# Designing a nanobody against a molybdopterin synthase subunit

The target is the molybdopterin synthase sulfur carrier subunit from Bacillales.

Target sequence: MESKIKVLCFADLGEKLGRSLEIPAETDLTAAELRQRVIKLYPQFQSDLQSCLIAVNQEYATGETMVNTGDEIAFIPPVSGG

Starting nanobody, numbered sequentially rather than by an antibody scheme: EVQLVESGGGVVQPGGSLRLSCAASGFTVSDRSMYWYRQAAGIERELIASILDYDFTIYVDSVKGRFTISRDNSENTMYLQMNSLRAEDTGLYYCASGDRERVSPRPEGMDYWGQGTLVTVSS

This is the structural model for those sequences.
């Protein structure tokens, strides 16, 4: 059974990657590791993805925050447009 | 033009509740990311809660589970329900709005601020 993490993309990031992604992942990822995995899938948007804030289950997170299957992750760009 | 007016502040005992309102004019509250900040004496304003597209809400650790941000388009008003209040929640509470697509919580990037409403939690 493949485990997936739901990732919501806000503002301009949603236009580029889609508003909601499902990322295949094992357990025991940090938010920073999840970011790098999404960058690997969308390398053309690396700069955008590196600048985003991350929320885990509606709480602002650090790169060290653990992410599990069933969690809701949000990628939040610092500035939309420009 | 654009105006944000906070209300609902007051004096409350620890463990008590308050509901703050942020009435908006000049734009529709659902069209922008909106935020609550607070400022204790001698400290810079700190973000406490955000409400984004599709009413997606995000909280800082210190208030999650106790505070709820919401908005009502029919009243063009954002709310902050504050439960289980503590002495450290004392401060001046501001609502803020950014650009329509702005989601950054940095205070220097906000387009509009309210005047603030004072919350005092006294033991």
């Amino acid at each position: 059974m493949e485990s997936k993490i739901k990732v919501l993309c806000f503002a301009d990031l949603g236009e580029k990657l889609g508003r909601s992604l499902e990322i295949p992942a094992e357990t025991d990822l940090t938010a920073a590791e999840l970011r790098q995995r999404v960058i690997k899938l969308y390398p053309q948007f690396q700069s955008d993805l590196q600048s985003c804030l991350i929320a885990v289950n509606q709480e602002y997170a650090t790169g060290e925050t653990m992410v599990n299957t069933g969690d809701e992750i949000a990628f939040i760009p610092p500035v939309s447009g420009g | 033009e654009v105006q944000l007016v906070e209300s609902g502040g007051g004096v409350v005992q620890p463990g008590g509740s308050l509901r703050l309102s942020c009435a908006a004019s000049g734009f529709t509250v659902s069209d922008r990311s909106m935020y609550w900040y607070r400022q204790a004496a001698g400290i810079e304003r700190e973000l406490i809660a955000s409400i984004l597209d599709y009413d997606f809400t995000i909280y800082v650790d210190s208030v999650k589970g106790r505070f709820t941000i919401s908005r009502d388009n029919s009243e063009n008003t954002m709310y902050l329900q504050m439960n289980s209040l503590r002495a450290e929640d004392t401060g001046l509470y501001y609502c803020a709005s950014g650009d329509r697509e702005r989601v950054s919580p940095r205070p220097e990037g906000m387009d509009y601020w309210g005047q603030g409403t004072l919350v005092t939690v006294s033991s």

All structures and binding changes described here are computer predictions, not laboratory measurements.

## CDR2 and CDR3 across the binding site

Does changing the binder's threonine 57 to alanine and valine 103 to leucine improve binding?

Yes, an improvement is predicted. In CDR2, Ala57 gives up threonine's side-chain hydrogen bond to target Gln58 but keeps the backbone one. In CDR3, the longer Leu103 still rests against target Ile76 and Pro77 and adds a backbone hydrogen bond with Pro78. Binder Glu101 gains one with target Ser80, while binder Phe56 leaves target Glu72. A better-seated CDR3 may explain the gain. This design becomes the parent sequence, on which further substitutions are made.

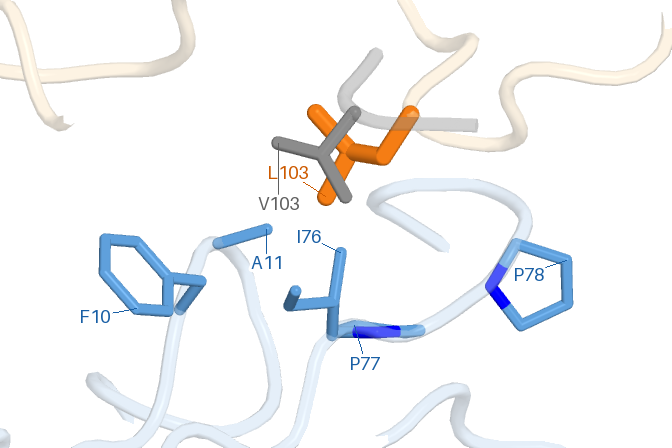
Valine 103 to leucine, with the old side chain gray, the new one orange, and target Phe10, Ala11 and Ile76 to Pro78 blue. In every panel, a dashed line is a polar contact in that particular model; only those that persist from model to model count as bonds in the text.

Were the binder to carry isoleucine 58 to tryptophan and serine 104 to methionine, how would it fare?

Likely far worse than the parent sequence, with no reliable placement on the target. Binder Ile58 fits among target Ala55, Glu59, Tyr60 and Ile76, and binder Ser104 lies backbone to backbone with target Pro78. Both replacements are larger, so either may crowd a close fit.

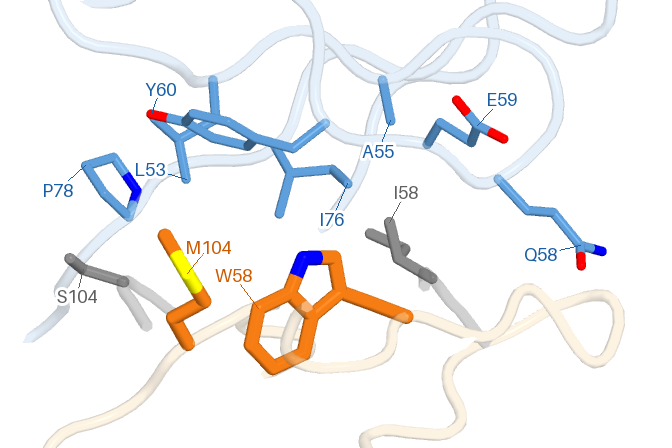
Isoleucine 58 to tryptophan and serine 104 to methionine, with target Ala55, Tyr60, Ile76 and Pro78.

Do aspartate 53 to glutamate and glycine 98 to serine bring about stronger binding?

Yes, stronger binding is predicted, and both join the parent sequence. Binder Asp53 only grazes target Phe10 and Ala11. One carbon longer, Glu53 lies against the Phe10 ring and hydrogen-bonds to the Ala11 backbone. That reach may outweigh the backbone bonds lost from binder Glu101 and Ser104 to target Ser80 and Pro78. Position 98 makes no lasting target contact in either form, though it could influence the loop's shape.

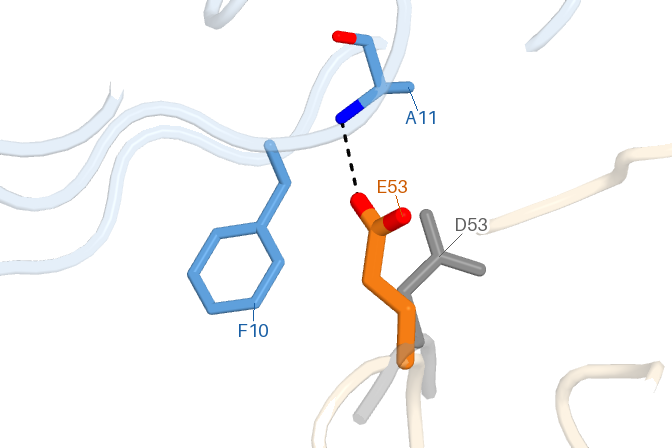
Aspartate 53 to glutamate, with target Phe10 and Ala11.

Is a design with arginine 100 to lysine and serine 104 to arginine an improvement?

No, a large regression is predicted, and the binder's position becomes uncertain. Binder Arg100 only brushes target Gly81 and Gly82, and lysine preserves its charge. The more drastic change puts a long, charged side chain where binder Ser104 meets target Pro78, making it the likelier, though unproven, cause.

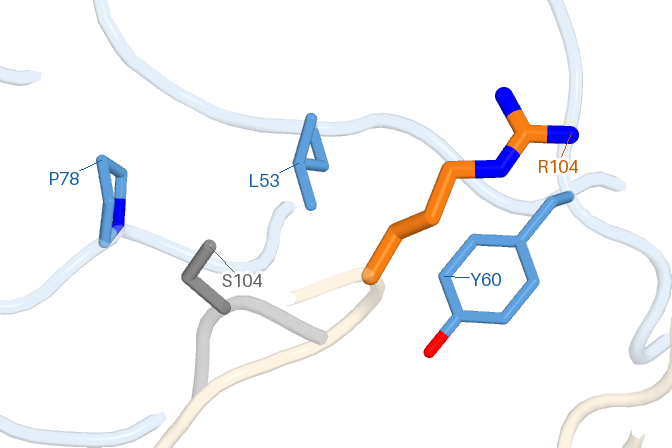
Serine 104 to arginine, overlaid on the parent's pose, with target Leu53, Tyr60 and Pro78.

How would the binder fare with alanine 57 to leucine, arginine 100 to serine and glutamate 101 to asparagine?

Likely much worse than the parent sequence. Leu57 loses the backbone hydrogen bond to target Gln58, and binder Phe56 shifts from that residue to target Glu72. In CDR3, Ser100 loses a faint contact with the target's last glycines, and Asn101 skims target Ala11 instead of Val79. Since those contacts were marginal, the disturbance around Gln58 seems the better explanation.

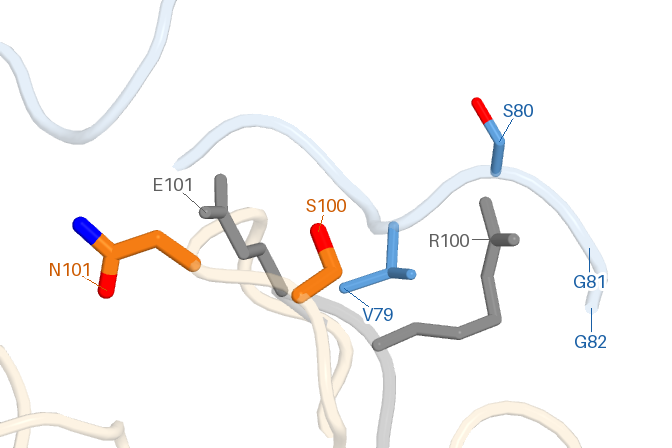
Glutamate 101 to asparagine and arginine 100 to serine, with target Val79 to Gly82.

## Around the target's Phe10, Tyr60 and Ile76

Do tyrosine 54 to tryptophan, phenylalanine 56 to lysine and leucine 103 to tyrosine strengthen binding?

No, predicted binding weakens sharply, and no dependable complex emerges. In the parent sequence, Tyr54 hydrogen-bonds to target Arg19, Phe56 covers target Leu8, Phe10, Gln58 and Ala74, and Leu103 nestles against target Phe10, Ala11, Ile76 and Pro77. This largely nonpolar surface probably suits neither a charged lysine nor a bulky tyrosine.

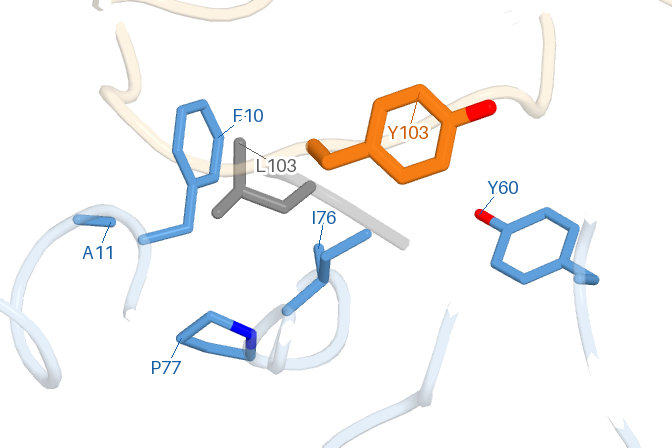
Leucine 103 to tyrosine, with target Phe10, Ala11, Tyr60, Ile76 and Pro77.

Does changing tyrosine 54 to glycine and leucine 103 to serine improve on the parent sequence?

No, the prediction is a regression. Gly54 has no side chain to reach target Arg19, and the small, polar Ser103 only skims target Leu53 and Ile76 to Val79. Binder Leu52 gains contact with target Phe10, but apparently too little to make up for the lost packing.

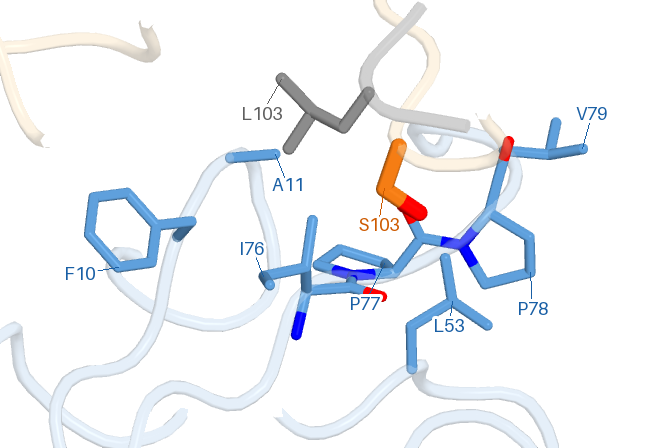
Leucine 103 to serine, with target Phe10, Ala11, Leu53 and Ile76 to Val79.

Were the binder to carry tyrosine 54 to tryptophan and phenylalanine 56 to valine, how would it compare?

Likely far worse. Trp54 lies against target Phe10 and Arg19 but lacks tyrosine's hydrogen bond. Val56 reaches only target Phe10, giving up Leu8, Gln58 and Ala74, and binder Ile58 loses target Ile76. Valine is hydrophobic, but seems too short to span the patch that the ring covers.

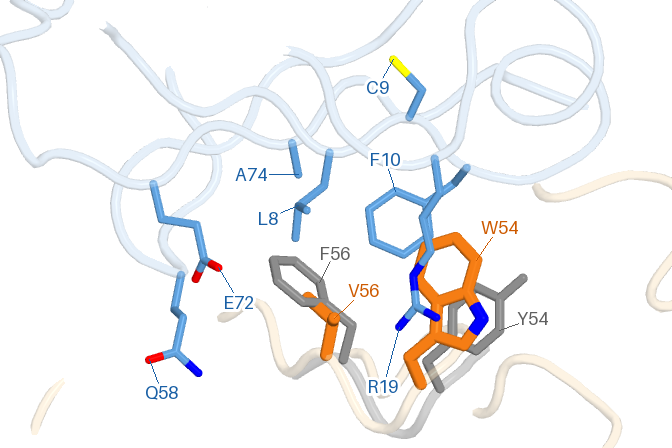
Phenylalanine 56 to valine and tyrosine 54 to tryptophan, with target Leu8, Phe10, Arg19, Gln58 and Ala74.

Do glutamate 101 to tyrosine and leucine 103 to phenylalanine produce tighter binding?

No, modelled binding weakens. Tyr101 settles against target Val79, while Phe103 keeps target Ile76 but trades Phe10, Ala11 and Pro77 for Leu53 and Tyr60. Binder Arg102 gains contacts with target Ala11 and Ser80 and a salt bridge to Asp12, yet binder Ser104 and Pro105 lose target Pro78 and Tyr60, respectively. The loop appears to rearrange at a cost its new contacts do not repay.

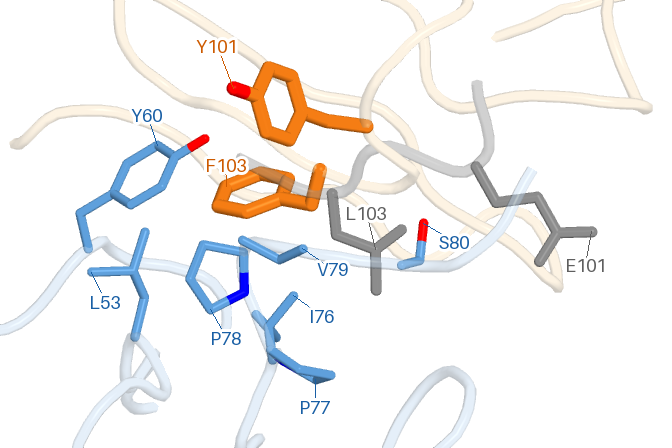
Leucine 103 to phenylalanine and glutamate 101 to tyrosine, with target Leu53, Tyr60 and Ile76 to Ser80.

Is binding improved by tyrosine 59 to aspartate, glutamate 101 to arginine and leucine 103 to tyrosine?

No, a steep decline is predicted, with no trustworthy binding arrangement. Binder Tyr59 pairs its backbone with target Gln58 and Tyr60, so aspartate would bring negative charge near target Glu59. Tyrosine may also fit poorly in the nonpolar site of binder Leu103. Position 101, whose charge is reversed, has only a glancing contact with target Val79 in the parent sequence.

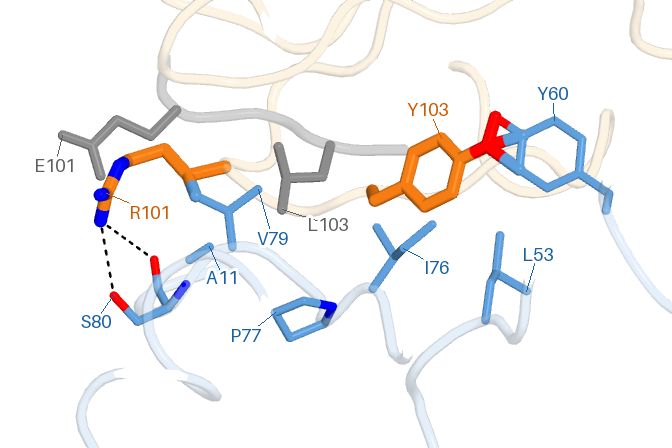
Leucine 103 to tyrosine and glutamate 101 to arginine, with target Ala11, Ile76, Pro77 and Val79.

How would a design with serine 50 to alanine, leucine 52 to phenylalanine and tyrosine 59 to asparagine fare?

Likely much worse, and it cannot be placed with any certainty. Ala50 lacks the hydroxyl that bonds to target Tyr60, and Phe52 adds bulk where leucine meets target Ile76. Asparagine favors strands less than tyrosine does, so it might loosen the backbone pairing with target Gln58 and Tyr60. Any of these could contribute.

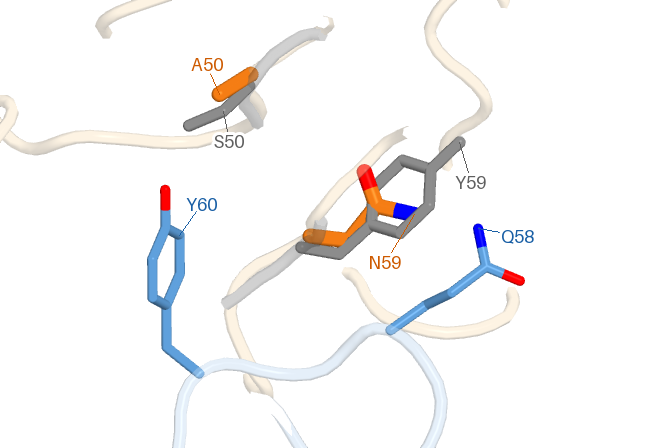
Tyrosine 59 to asparagine and serine 50 to alanine, overlaid on the parent's pose, with target Gln58 and Tyr60.

## The target's tail and its Gln58 to Tyr60 segment

Do tyrosine 54 to glycine, arginine 102 to serine and glycine 109 to aspartate bring about stronger binding?

Yes, computed binding is stronger, and all three enter the parent sequence. Whereas Arg102 only brushes target Val79, Ser102 hydrogen-bonds to the backbone of target Pro78, and binder Ser104 regains its own backbone bond there. Gly54 again gives up target Arg19 as binder Leu52 gains target Phe10. Position 109 stays without a stable target contact. Closer pairing with the tail may explain the gain. Gly54 is tolerated here, which suggests that Ser103 was the liability in the earlier Gly54 design.

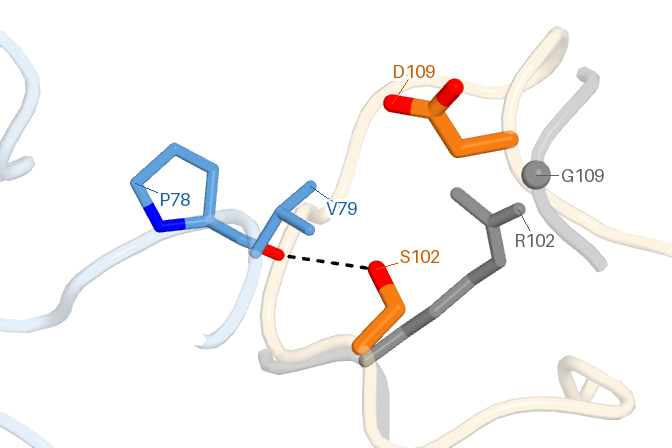
Arginine 102 to serine and glycine 109 to aspartate, with target Pro78 and Val79.

Does changing isoleucine 58 to leucine and tyrosine 59 to leucine represent an improvement?

No, a large regression is predicted. Leu58 keeps target Ala55 and Tyr60 and gains Gln58, but loses Glu59 and Ile76. Binder Lys64 also leaves target Gln58. Leu59 preserves the backbone pairing, and binder Glu101 gains hydrogen bonds to target Ser80, without rescuing the design. Isoleucine's branching may matter at 58, or the ring at 59 may support the binder's strand.

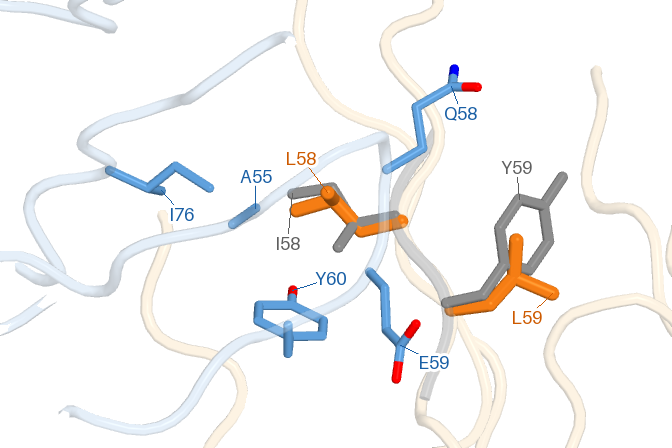
Isoleucine 58 to leucine and tyrosine 59 to leucine, with target Ala55, Gln58 to Tyr60 and Ile76.

Were the binder to carry serine 50 to asparagine and serine 102 to aspartate, how would it do?

Likely far worse than the parent sequence. Asn50 still hydrogen-bonds to target Tyr60. Asp102 rests against target Pro78 and Val79 but loses the bond to the Pro78 backbone. Unlike serine, a charged aspartate side chain cannot donate a hydrogen bond, which may explain the loss, although asparagine's extra bulk could also count.

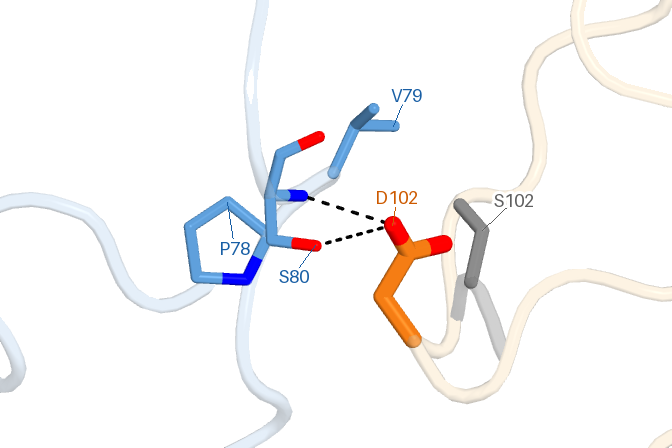
Serine 102 to aspartate, with target Pro78, Val79 and Ser80.

Do phenylalanine 56 to isoleucine, serine 102 to methionine and proline 105 to valine strengthen binding?

No, binding is expected to weaken greatly, and the modelled complex is unreliable. The design removes the ring over target Leu8 and Phe10, the hydroxyl bonded to target Pro78, and the rigid proline against target Leu53. Both binding loops may therefore lose support together.

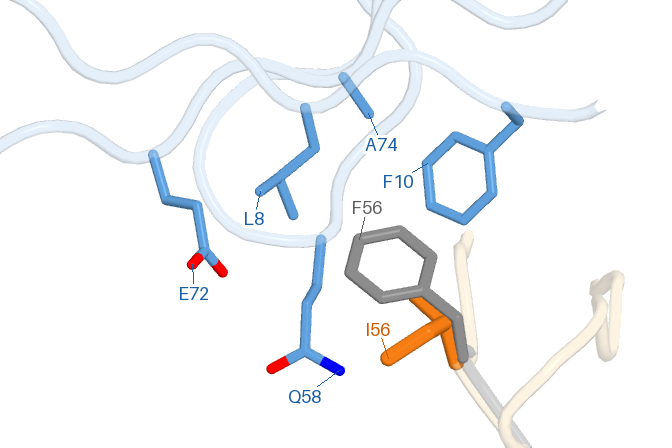
Phenylalanine 56 to isoleucine, with target Leu8, Phe10, Gln58, Glu72 and Ala74.

Is a design with leucine 52 to isoleucine, serine 104 to phenylalanine and proline 105 to isoleucine an improvement?

No, it is a predicted step back. Ile52 keeps target Phe10 and Ile76, but Phe104 moves to target Val79, and binder residues 102 and 104 lose their hydrogen bonds to target Pro78. Binder Ile58 also loses target Ala55. Binder Ile105 and Leu103 now both meet target Leu53 and Tyr60, but this added nonpolar contact seems a poor exchange for the bonds to the tail.

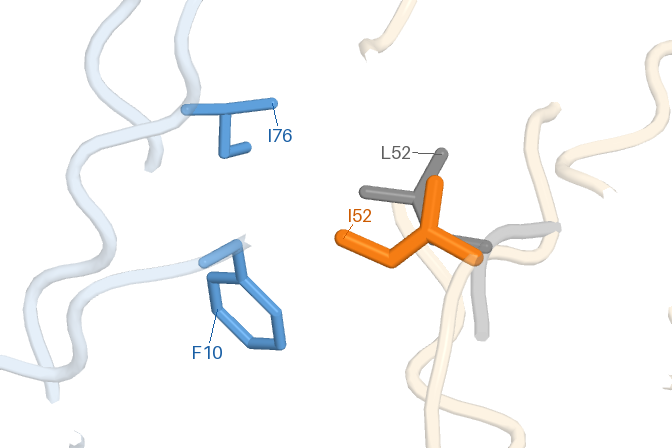
Leucine 52 to isoleucine, with target Phe10 and Ile76.

How would the binder fare with serine 102 to tyrosine and leucine 103 to methionine?

Likely much worse. Tyr102 leans on target Val79 instead of bonding to Pro78. Met103 keeps target Ile76 and Pro77, adds Ser80 and a backbone bond with Pro78, and leaves Phe10 and Ala11. Binder Ser104 loses its backbone bond to target Pro78. The loop may suffer from no longer bridging the tail and the Phe10 patch.

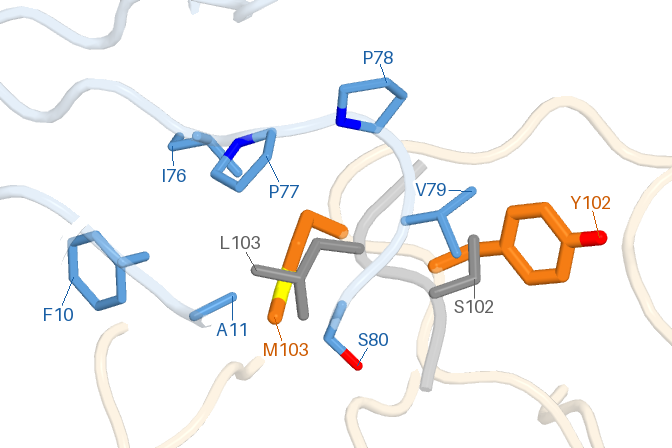
Leucine 103 to methionine and serine 102 to tyrosine, with target Phe10, Ala11 and Ile76 to Ser80.

Do alanine 57 to serine and proline 105 to glycine give stronger binding than the parent sequence?

No, predicted binding weakens. Ser57 adds a side-chain hydrogen bond to target Gln58 alongside the backbone one, and binder Glu101 gains bonds to target Ser80. Gly105, however, loses target Leu53 and probably makes CDR3 more flexible, which may cost more than the new bonds provide.

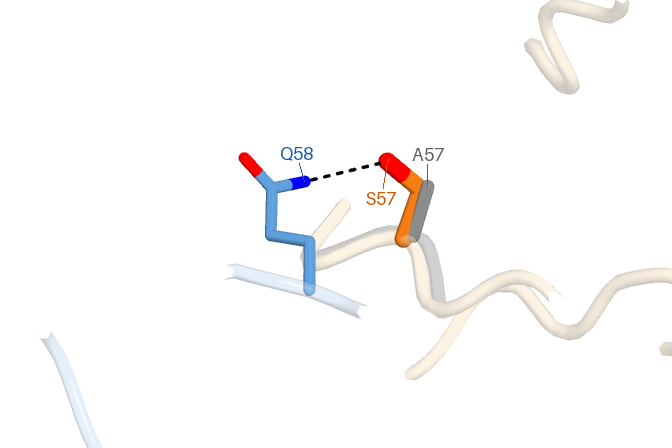
Alanine 57 to serine, with target Gln58.

## The whole interface

The best design combines aspartate 53 to glutamate, tyrosine 54 to glycine, threonine 57 to alanine, glycine 98 to serine, arginine 102 to serine, valine 103 to leucine and glycine 109 to aspartate. It is predicted to bind far better than the starting nanobody, with moderate confidence in the modelled interface.

Final sequence: EVQLVESGGGVVQPGGSLRLSCAASGFTVSDRSMYWYRQAAGIERELIASILEGDFAIYVDSVKGRFTISRDNSENTMYLQMNSLRAEDTGLYYCASSDRESLSPRPEDMDYWGQGTLVTVSS

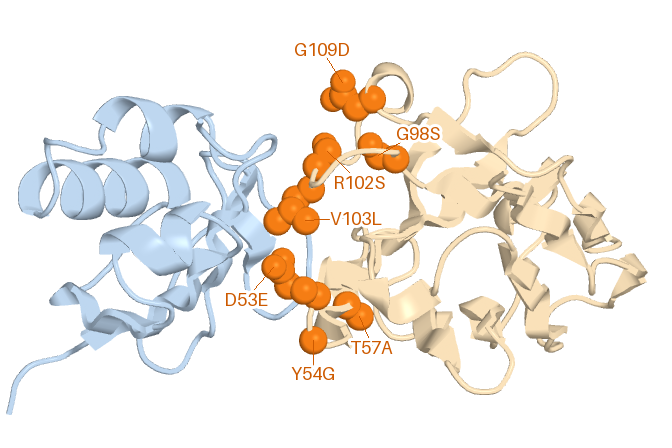
The final complex, with the target pale blue, the binder pale orange and side chains that differ from the start as orange spheres.

What does this target want from a binder?

Because the substitutions come in groups, preferences at single positions are inferences. The predictions favor closely fitted hydrophobic side chains around target Phe10 and Ile76: an aromatic ring at binder position 56, isoleucine at 58, and leucines at 52 and 103. Along target Gln58 to Tyr60, they favor backbone bonds from binder Tyr59 and a small residue at 57, supported by the hydroxyl of binder Ser50 and by framework Leu47. At the tail, they favor small serines at binder positions 102 and 104, hydrogen-bonded to target Pro78, with binder Pro105 against target Leu53.

The contact with target Arg19 appears dispensable. The predictions argue against losing the ring at binder position 56, reshaping Ile58 or Leu103, replacing Pro105, or putting bulky or charged side chains at 102 and 104, even when new contacts appear elsewhere.